# Fitting a minibinder to a DUF6714 family protein

A surface that mixes charged and oily side chains poses a double problem: a binder must cover the nonpolar parts without stranding charges away from water or a partner. The target here, a DUF6714 family protein from Archangium (possibly one domain of it), offers such a site to a 64-residue minibinder.

Target sequence: MAILARHRLLLLATASLLACEKKSPPPPPVPLAVDGGYSPLSIRSPARMHALKQEIAMAFAEVPYPGDERIVDGDNPYDLEMAELTRALRGRHWKQLSPRELRHHDLAFLSREALQFYLPAYLIGSLYDYGDTPYADILHSTVFALALAEGDTAREHILRQHEVEMFSVFSPEQKRAIRSFLEYVRDEMPDEFYRGDVPKRALTQYWGRDW

Starting binder: MKEILYRSRNILVVEEDGKIIFYHRNSDGEWEPTFVRPIDDSDTSVKEAFHEALRFFVFFFIRR

Co-folded model of the target and the binder:
Amino acid sequence: MAILARHRLLLLATASLLACEKKSPPPPPVPLAVDGGYSPLSIRSPARMHALKQEIAMAFAEVPYPGDERIVDGDNPYDLEMAELTRALRGRHWKQLSPRELRHHDLAFLSREALQFYLPAYLIGSLYDYGDTPYADILHSTVFALALAEGDTAREHILRQHEVEMFSVFSPEQKRAIRSFLEYVRDEMPDEFYRGDVPKRALTQYWGRDW
Amino acid sequence: MKEILYRSRNILVVEEDGKIIFYHRNSDGEWEPTFVRPIDDSDTSVKEAFHEALRFFVFFFIRR
Repeated sequence: MAILARHRLLLLATASLLACEKKSPPPPPVPLAVDGGYSPLSIRSPARMHALKQEIAMAFAEVPYPGDERIVDGDNPYDLEMAELTRALRGRHWKQLSPRELRHHDLAFLSREALQFYLPAYLIGSLYDYGDTPYADILHSTVFALALAEGDTAREHILRQHEVEMFSVFSPEQKRAIRSFLEYVRDEMPDEFYRGDVPKRALTQYWGRDW
Repeated sequence: MKEILYRSRNILVVEEDGKIIFYHRNSDGEWEPTFVRPIDDSDTSVKEAFHEALRFFVFFFIRR
């Protein structure tokens, strides 16, 4: 097998941190993609999309910034990936994130507090078409992160319990906004998931309740 | 030599021969397989299998 000398990436490590305020700035107006020149993935129901974005922004408006040390949980042997995610997100309000910044970071790495704070960027960012750039997978990673693990093994049960615990961080209003997001994806983006299977699964398993 | 599903500095995930294979970079700088999930008939796509495998991997191998 070839020895993969990936050390050239160490010279390209993005260690450049912008000098920004420690505290989150006031939220910028309007979700990150709406005036940035990207087209919606679906044009079926523009008023429904607008109402959805407003519901998300309102539901998450008061979530406190998790703190620079609470972007991810704990230390482990894969800490470099966690450190890179922390560096990309820390000090940034979710409305300030660009699509490029979102799609390289899997929601599964976030702490509970960071998930509550940053999720609206991923929900709103999922609604837009970024073309055939390598950055175009926000929708799928977001919807899959909201679906519970399936299966009946002990390890699958433990994982599903953890996922429910992570979801418990959300307020009822926030859970209703997540429900509205999944319903929108199911109804208005059926070609993105086979017969809407994954959004429908997430709704049936958890989010479709009367919060 | 198959499809790369995810790549970072220390994690590589590929689809090969009906399996999702997670590699991590060891202390010698080499890719070492750490987790394998077969794709089965209940998976509707490779993308679904990848996301199911990723959340399992993150929880049991990264967050623990």

All structures are models, and computation, not experiment, decides whether a mutation strengthens, weakens or maintains binding. Each step mutates the incumbent, the best design so far. Mutations are always in the binder, and residues numbered above 64 belong to the target.

## The loop beside Glu81 and Glu84

Step 1. What does p.Arg9Ser do to a loop whose Arg9 forms a salt bridge with Glu84?

Result: The mutation is predicted to be neutral, and the incumbent stays. Ser9 hydrogen-bonds to Glu84, and binder Tyr6 gains a hydrogen bond to Glu81. These may offset the lost charge pair.

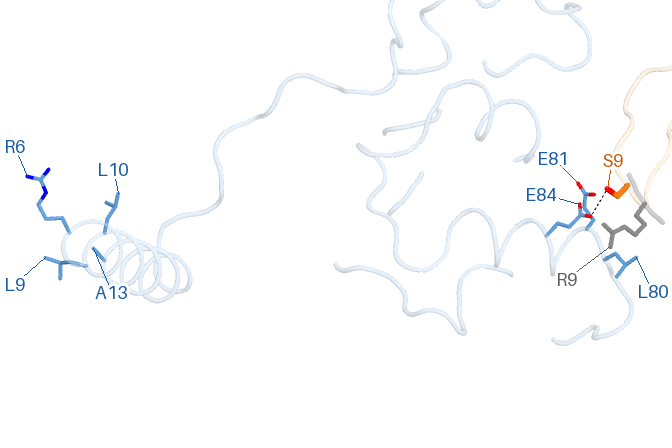
The p.Arg9Ser site near target Leu80, Glu81 and Glu84, with the old side chain gray, the new one orange and target residues blue. Each close-up shows one of several predicted models, with close polar atoms joined by dashes; some don't hold up in repeat predictions, and the text doesn't count them.

Step 2. Loop residue Asn10 rests against Leu80 and makes a backbone hydrogen bond to Glu81. How does p.Asn10His compare?

Result: Predicted affinity is about the same, so Asn10 stays. His10 keeps the Leu80 contact without the hydrogen bond, suggesting that this bond contributes little.

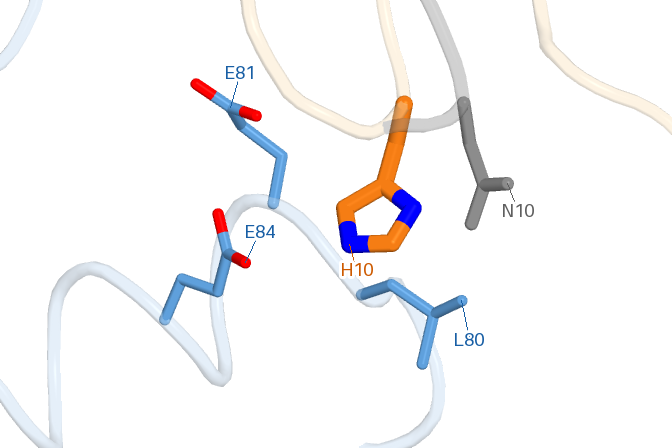
The p.Asn10His site with target Leu80, Glu81 and Glu84.

## The helix's aromatic face and tip

Step 3. In the binder helix, Phe56 lies against Arg155 and Leu159, and Phe59 against Ile158, Leu159 and His162. Arg63 pairs with Asp73 and hydrogen-bonds to the backbone of Ala108 and Leu110. What follows from p.Phe56Leu + p.Phe59Asp + p.Arg63Asn?

Result: A large predicted loss, with no reliable binding arrangement. Placing a carboxylate against nonpolar residues is plausibly costly, but the three effects cannot be separated.

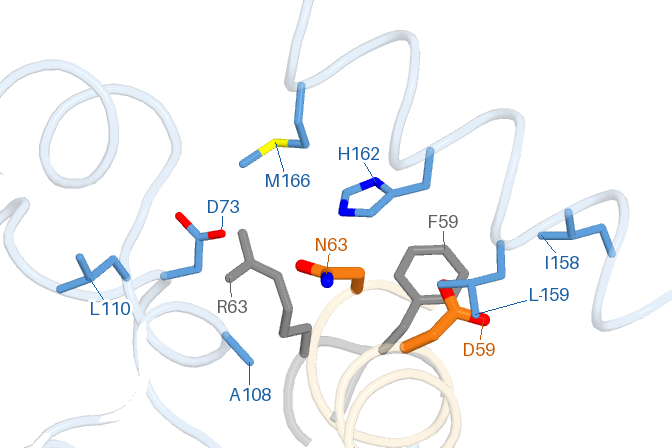
The p.Arg63Asn and p.Phe59Asp sites with target Asp73, Ala108, Leu110, Ile158, Leu159 and His162.

Step 4. Phe60 covers Arg155, Ile158 and Leu159, adjoining Phe59's patch, while Arg9 pairs with Glu84. How does p.Arg9Met + p.Phe59Ala + p.Phe60Arg fare?

Result: It is far inferior by the score, and its placement is uncertain. Removing two rings and bringing positive charge near Arg155 could both contribute.

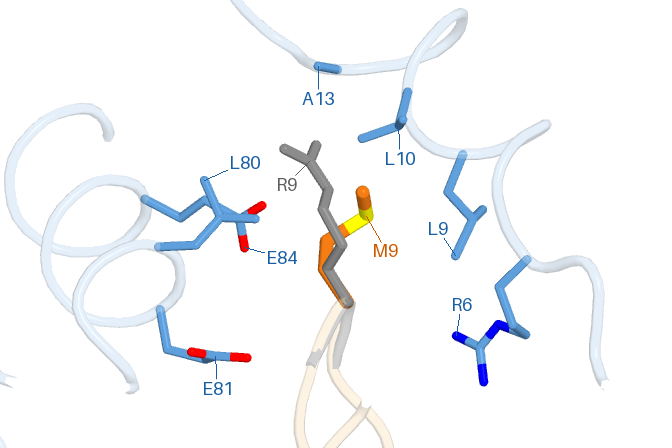
The p.Arg9Met site, laid onto the earlier design's pose, with target Leu80, Glu81 and Glu84.

Step 5. Phe59 touches Ile158, Leu159 and His162. What happens with p.Phe59His alone?

Result: Predicted affinity is lower. His59 still reaches Leu159 and His162 but misses Ile158, and binder Ile62 loses contact with Asn76, Tyr78 and Phe109. The smaller, more polar ring probably fills this hydrophobic patch less well.

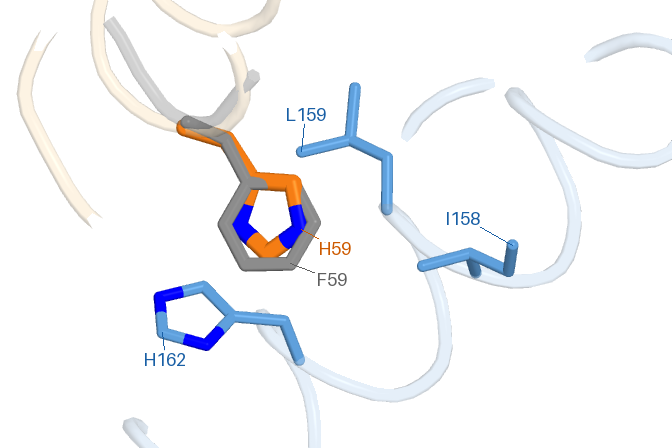
The p.Phe59His site with target Ile158, Leu159 and His162.

Step 6. At the helix tip, Arg63 links Asp73 with the backbone of Ala108 and Leu110. What is the effect of p.Arg63Lys?

Result: A predicted gain, and this design becomes the incumbent. Lys63 keeps those backbone bonds, lies against Asp73 and Phe109, and adds a main-chain hydrogen bond with Asp75. Its compact ammonium group may fit among the backbone carbonyls better than arginine's broad guanidinium, although some contacts elsewhere disappear.

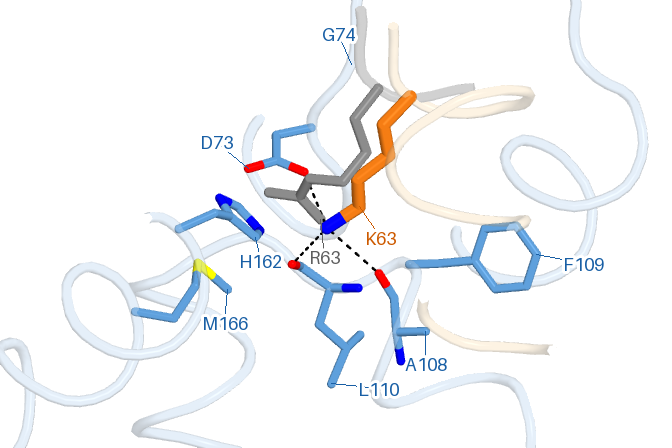
The p.Arg63Lys site with target Asp73, Ala108, Phe109 and Leu110.

## Along the helix

Step 7. Arg55 pairs with Glu163 and hydrogen-bonds to the backbone of Phe144 and Ala147. Phe60 covers Arg155, Ile158 and Leu159, and terminal Arg64 grazes Asp75. Where does p.Arg55Ala + p.Phe60Met + p.Arg64Ser lead?

Result: The set is predicted to be strongly deleterious. Ala55 only brushes Leu159 and Glu163, and neither Met60 nor Ser64 holds a contact. Losing a polar anchor and an aromatic contact together is a likely cause.

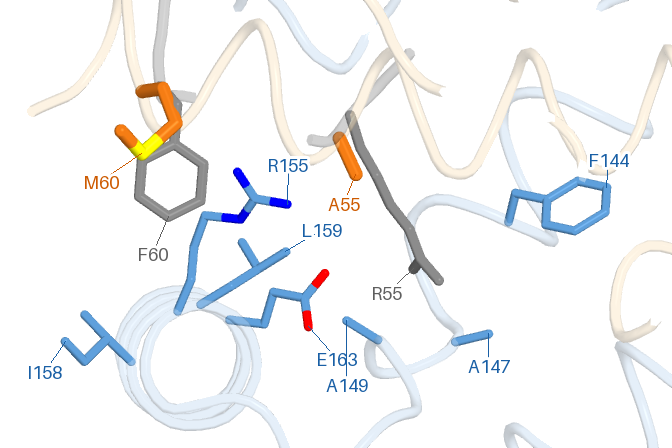
The p.Arg55Ala and p.Phe60Met sites with target Phe144, Ala147, Arg155, Leu159 and Glu163.

Step 8. His51 sits mid-helix against His140, Ser141 and Phe144. What comes of p.His51Asn?

Result: Predicted binding is essentially unchanged, and His51 stays. Of those partners Asn51 keeps only Phe144, so the other two seem to add little.

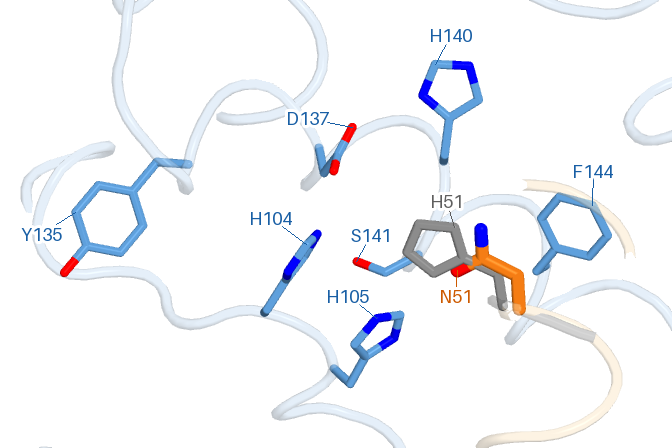
The p.His51Asn site with target His140, Ser141 and Phe144.

Step 9. How does p.Phe59Ile affect the position facing Ile158, Leu159 and His162?

Result: The variant is inferior by the score. Ile59 reaches only His162, and binder Glu48 replaces Glu52 as the partner of Arg201. Hydrophobicity alone appears insufficient: both histidine and isoleucine cover less of the patch than phenylalanine.

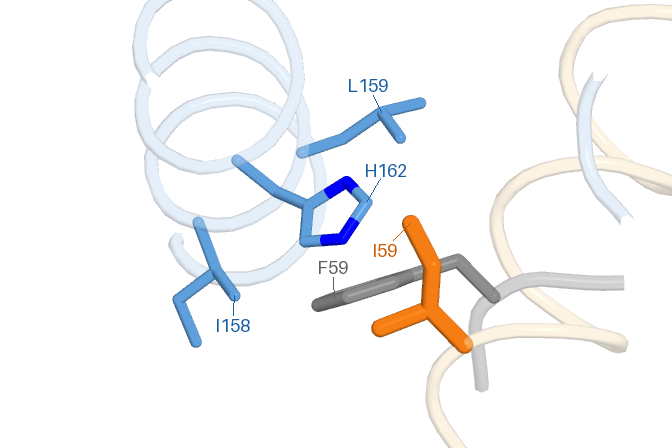
The p.Phe59Ile site with target Ile158, Leu159 and His162.

Step 10. Arg55 pairs with Glu163, Phe59 covers the Leu159 patch, and Lys63 bonds to the backbone around Phe109. What does p.Arg55Glu + p.Phe59Thr + p.Lys63Trp produce?

Result: Predicted affinity is much lower, and no dependable complex emerges. Repulsion from Glu163, a missing ring and excess bulk at the tip are all possible causes.

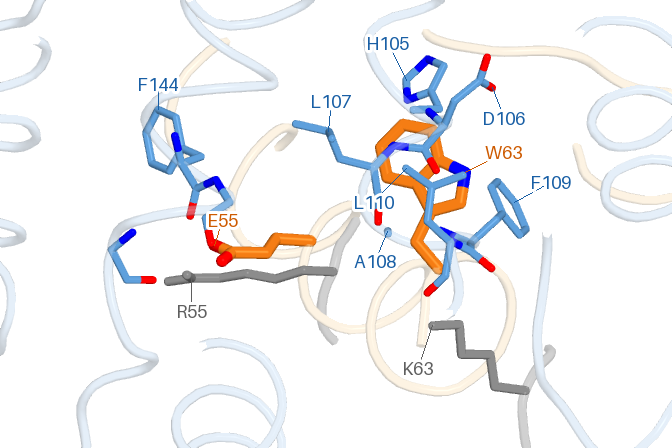
The p.Lys63Trp and p.Arg55Glu sites, laid onto the earlier design's pose, with target Ala108, Phe109, Leu110, Phe144 and Ala147.

## The loop and the helix together

Step 11. Loop residue Ser8 hydrogen-bonds to Glu81. Phe56 and Phe60 share Arg155 and Leu159, with Phe60 also touching Ile158. How does p.Ser8Asn + p.Phe56His + p.Phe60Tyr perform?

Result: A predicted loss. Asn8 keeps the Glu81 bond, but His56 makes only glancing contact, and Tyr60 bonds to the Arg155 backbone while leaving Ile158 and Leu159. Reduced nonpolar coverage may be responsible, though no mutation is isolated.

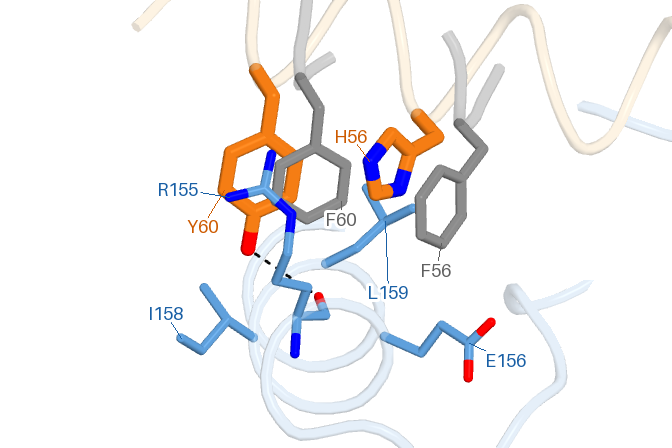
The p.Phe60Tyr and p.Phe56His sites with target Arg155, Ile158 and Leu159.

Step 12. Ser8's partner is Glu81. What does p.Ser8Thr do?

Result: It is predicted to be beneficial and joins Lys63 in the incumbent. Thr8 preserves the hydrogen bond and nestles against Glu81 and His104. Its extra methyl group probably adds packing while the hydroxyl keeps its role.

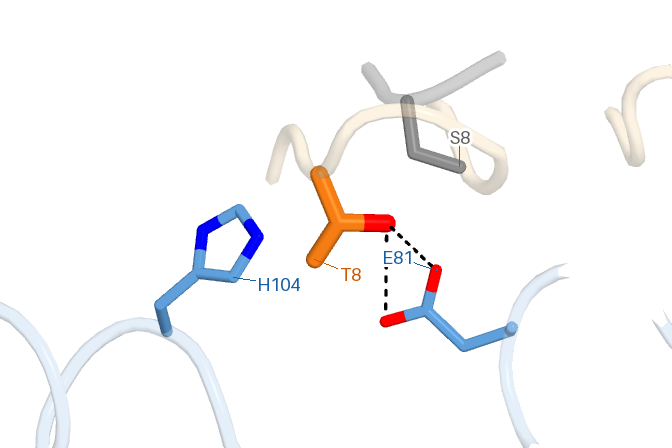
The p.Ser8Thr site with target Glu81 and His104.

Step 13. In this incumbent, Lys63 forms a salt bridge with Asp73 alongside its backbone bonds and Phe109 contact. What follows from p.Lys63Tyr?

Result: A large predicted loss. Tyr63 touches Asp73, Gly74, Met82 and Phe109 and bonds to the backbone of Asp73 and Phe109. However, the salt bridge and the bonds to Asp75, Ala108 and Leu110 vanish. Ring packing apparently cannot replace that charged network.

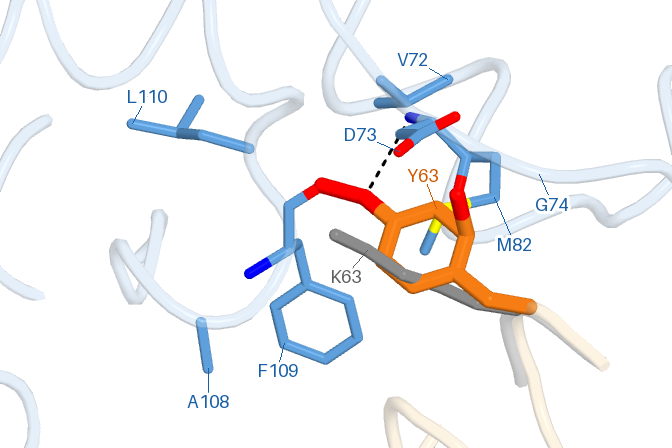
The p.Lys63Tyr site with target Asp73, Gly74, Met82 and Phe109.

Step 14. Strand residue Tyr6 skims Arg103, His104, Asp106 and Phe109, Lys63 pairs with Asp73, and Arg64 grazes Asp75. How does p.Tyr6Asn + p.Lys63Glu + p.Arg64Ser compare?

Result: It is far inferior by the score. Asn6 just reaches Tyr135, Ser64 has no lasting partner, and Glu63 sits near the equally negative Asp73. Repulsion there fits the other results at position 63, but the accompanying mutations may contribute.

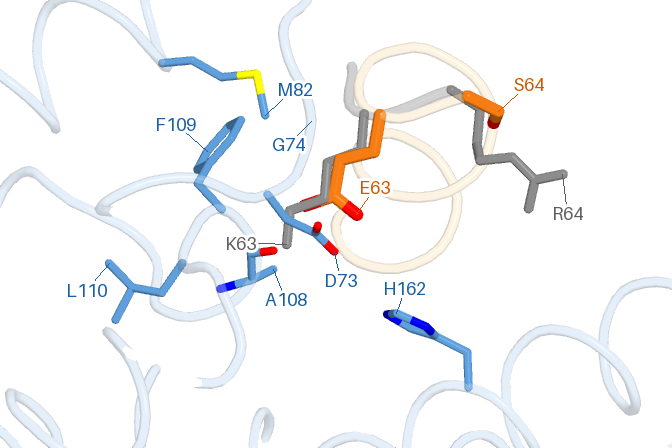
The p.Lys63Glu and p.Arg64Ser sites with target Asp73, Ala108, Phe109 and Leu110.

Step 15. Asn10 now bonds to the Leu80 backbone, helix residue Glu48 lies against Phe144 near Asp197, and Lys63 engages Asp73 and the nearby backbone. What is the effect of p.Asn10Met + p.Glu48Val + p.Lys63Arg?

Result: The combination is predicted to be deleterious. Met10 touches Leu80 and Glu81 without a hydrogen bond, and Val48 keeps Phe144. Arg63 pairs with Asp73 but lacks the bonds to Asp75 and Leu110. This agrees with step 6 without singling out arginine.

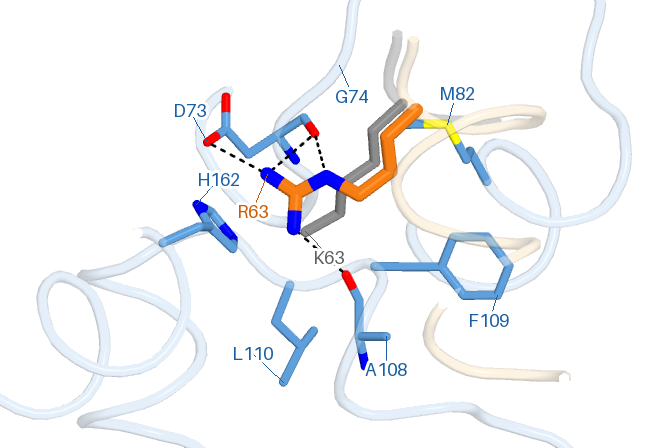
The p.Lys63Arg site with target Asp73, Ala108, Phe109 and Leu110.

Step 16. Arg9 pairs with Glu84, loop residue Asp41 has no regular target partner, and helix residue Val58 rests on Ala108 and Phe109. What comes of p.Arg9Lys + p.Asp41Pro + p.Val58Ile?

Result: Predicted affinity is higher, and all three are carried forward. Lys9 retains the salt bridge, Pro41 makes no steady contact, and Ile58 extends its packing to Asp106. Fuller packing or a stiffer loop could help, but the credit cannot be divided.

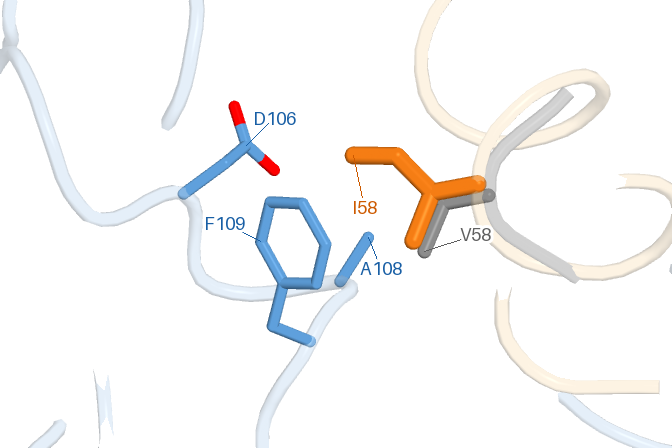
The p.Val58Ile site with target Asp106, Ala108 and Phe109.

## What this target wants

The best design carries p.Ser8Thr + p.Arg9Lys + p.Asp41Pro + p.Val58Ile + p.Arg63Lys. It is far superior to the start by the score, and its interface is modelled with confidence.

Final binder: MKEILYRTKNILVVEEDGKIIFYHRNSDGEWEPTFVRPIDPSDTSVKEAFHEALRFFIFFFIKR

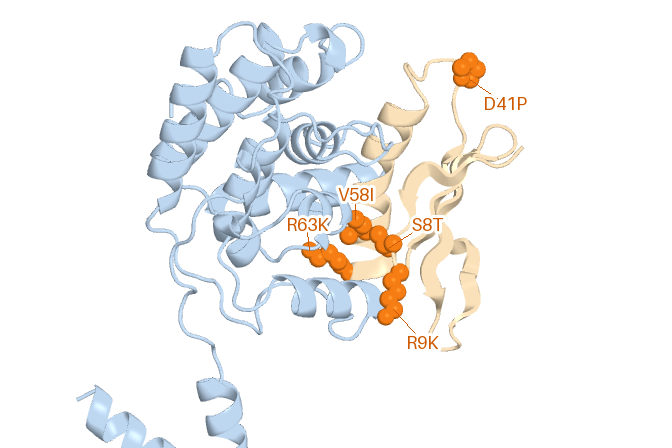
The final complex, with the target pale blue, the binder pale orange and side chains that differ from the start as orange spheres.

The predictions favor a helix with a nonpolar face and positively charged anchors. Position 59 prefers phenylalanine against Ile158, Leu159 and His162. Position 63 prefers lysine between Asp73 and the backbone of Ala108 to Leu110. Grouped mutations give weaker support to phenylalanines at 56 and 60, arginine at 55 beside Glu163, and isoleucine at 58 over Ala108 and Phe109.

In the loop, the predictions favor threonine at 8, which both bonds to and packs against Glu81. Positions 9, 10 and 51 each tolerate the polar replacement tried alone. The changes to avoid, by prediction, are smaller or more polar residues on the phenylalanine face, removal of the charge at 55, and aromatic or acidic side chains at 63.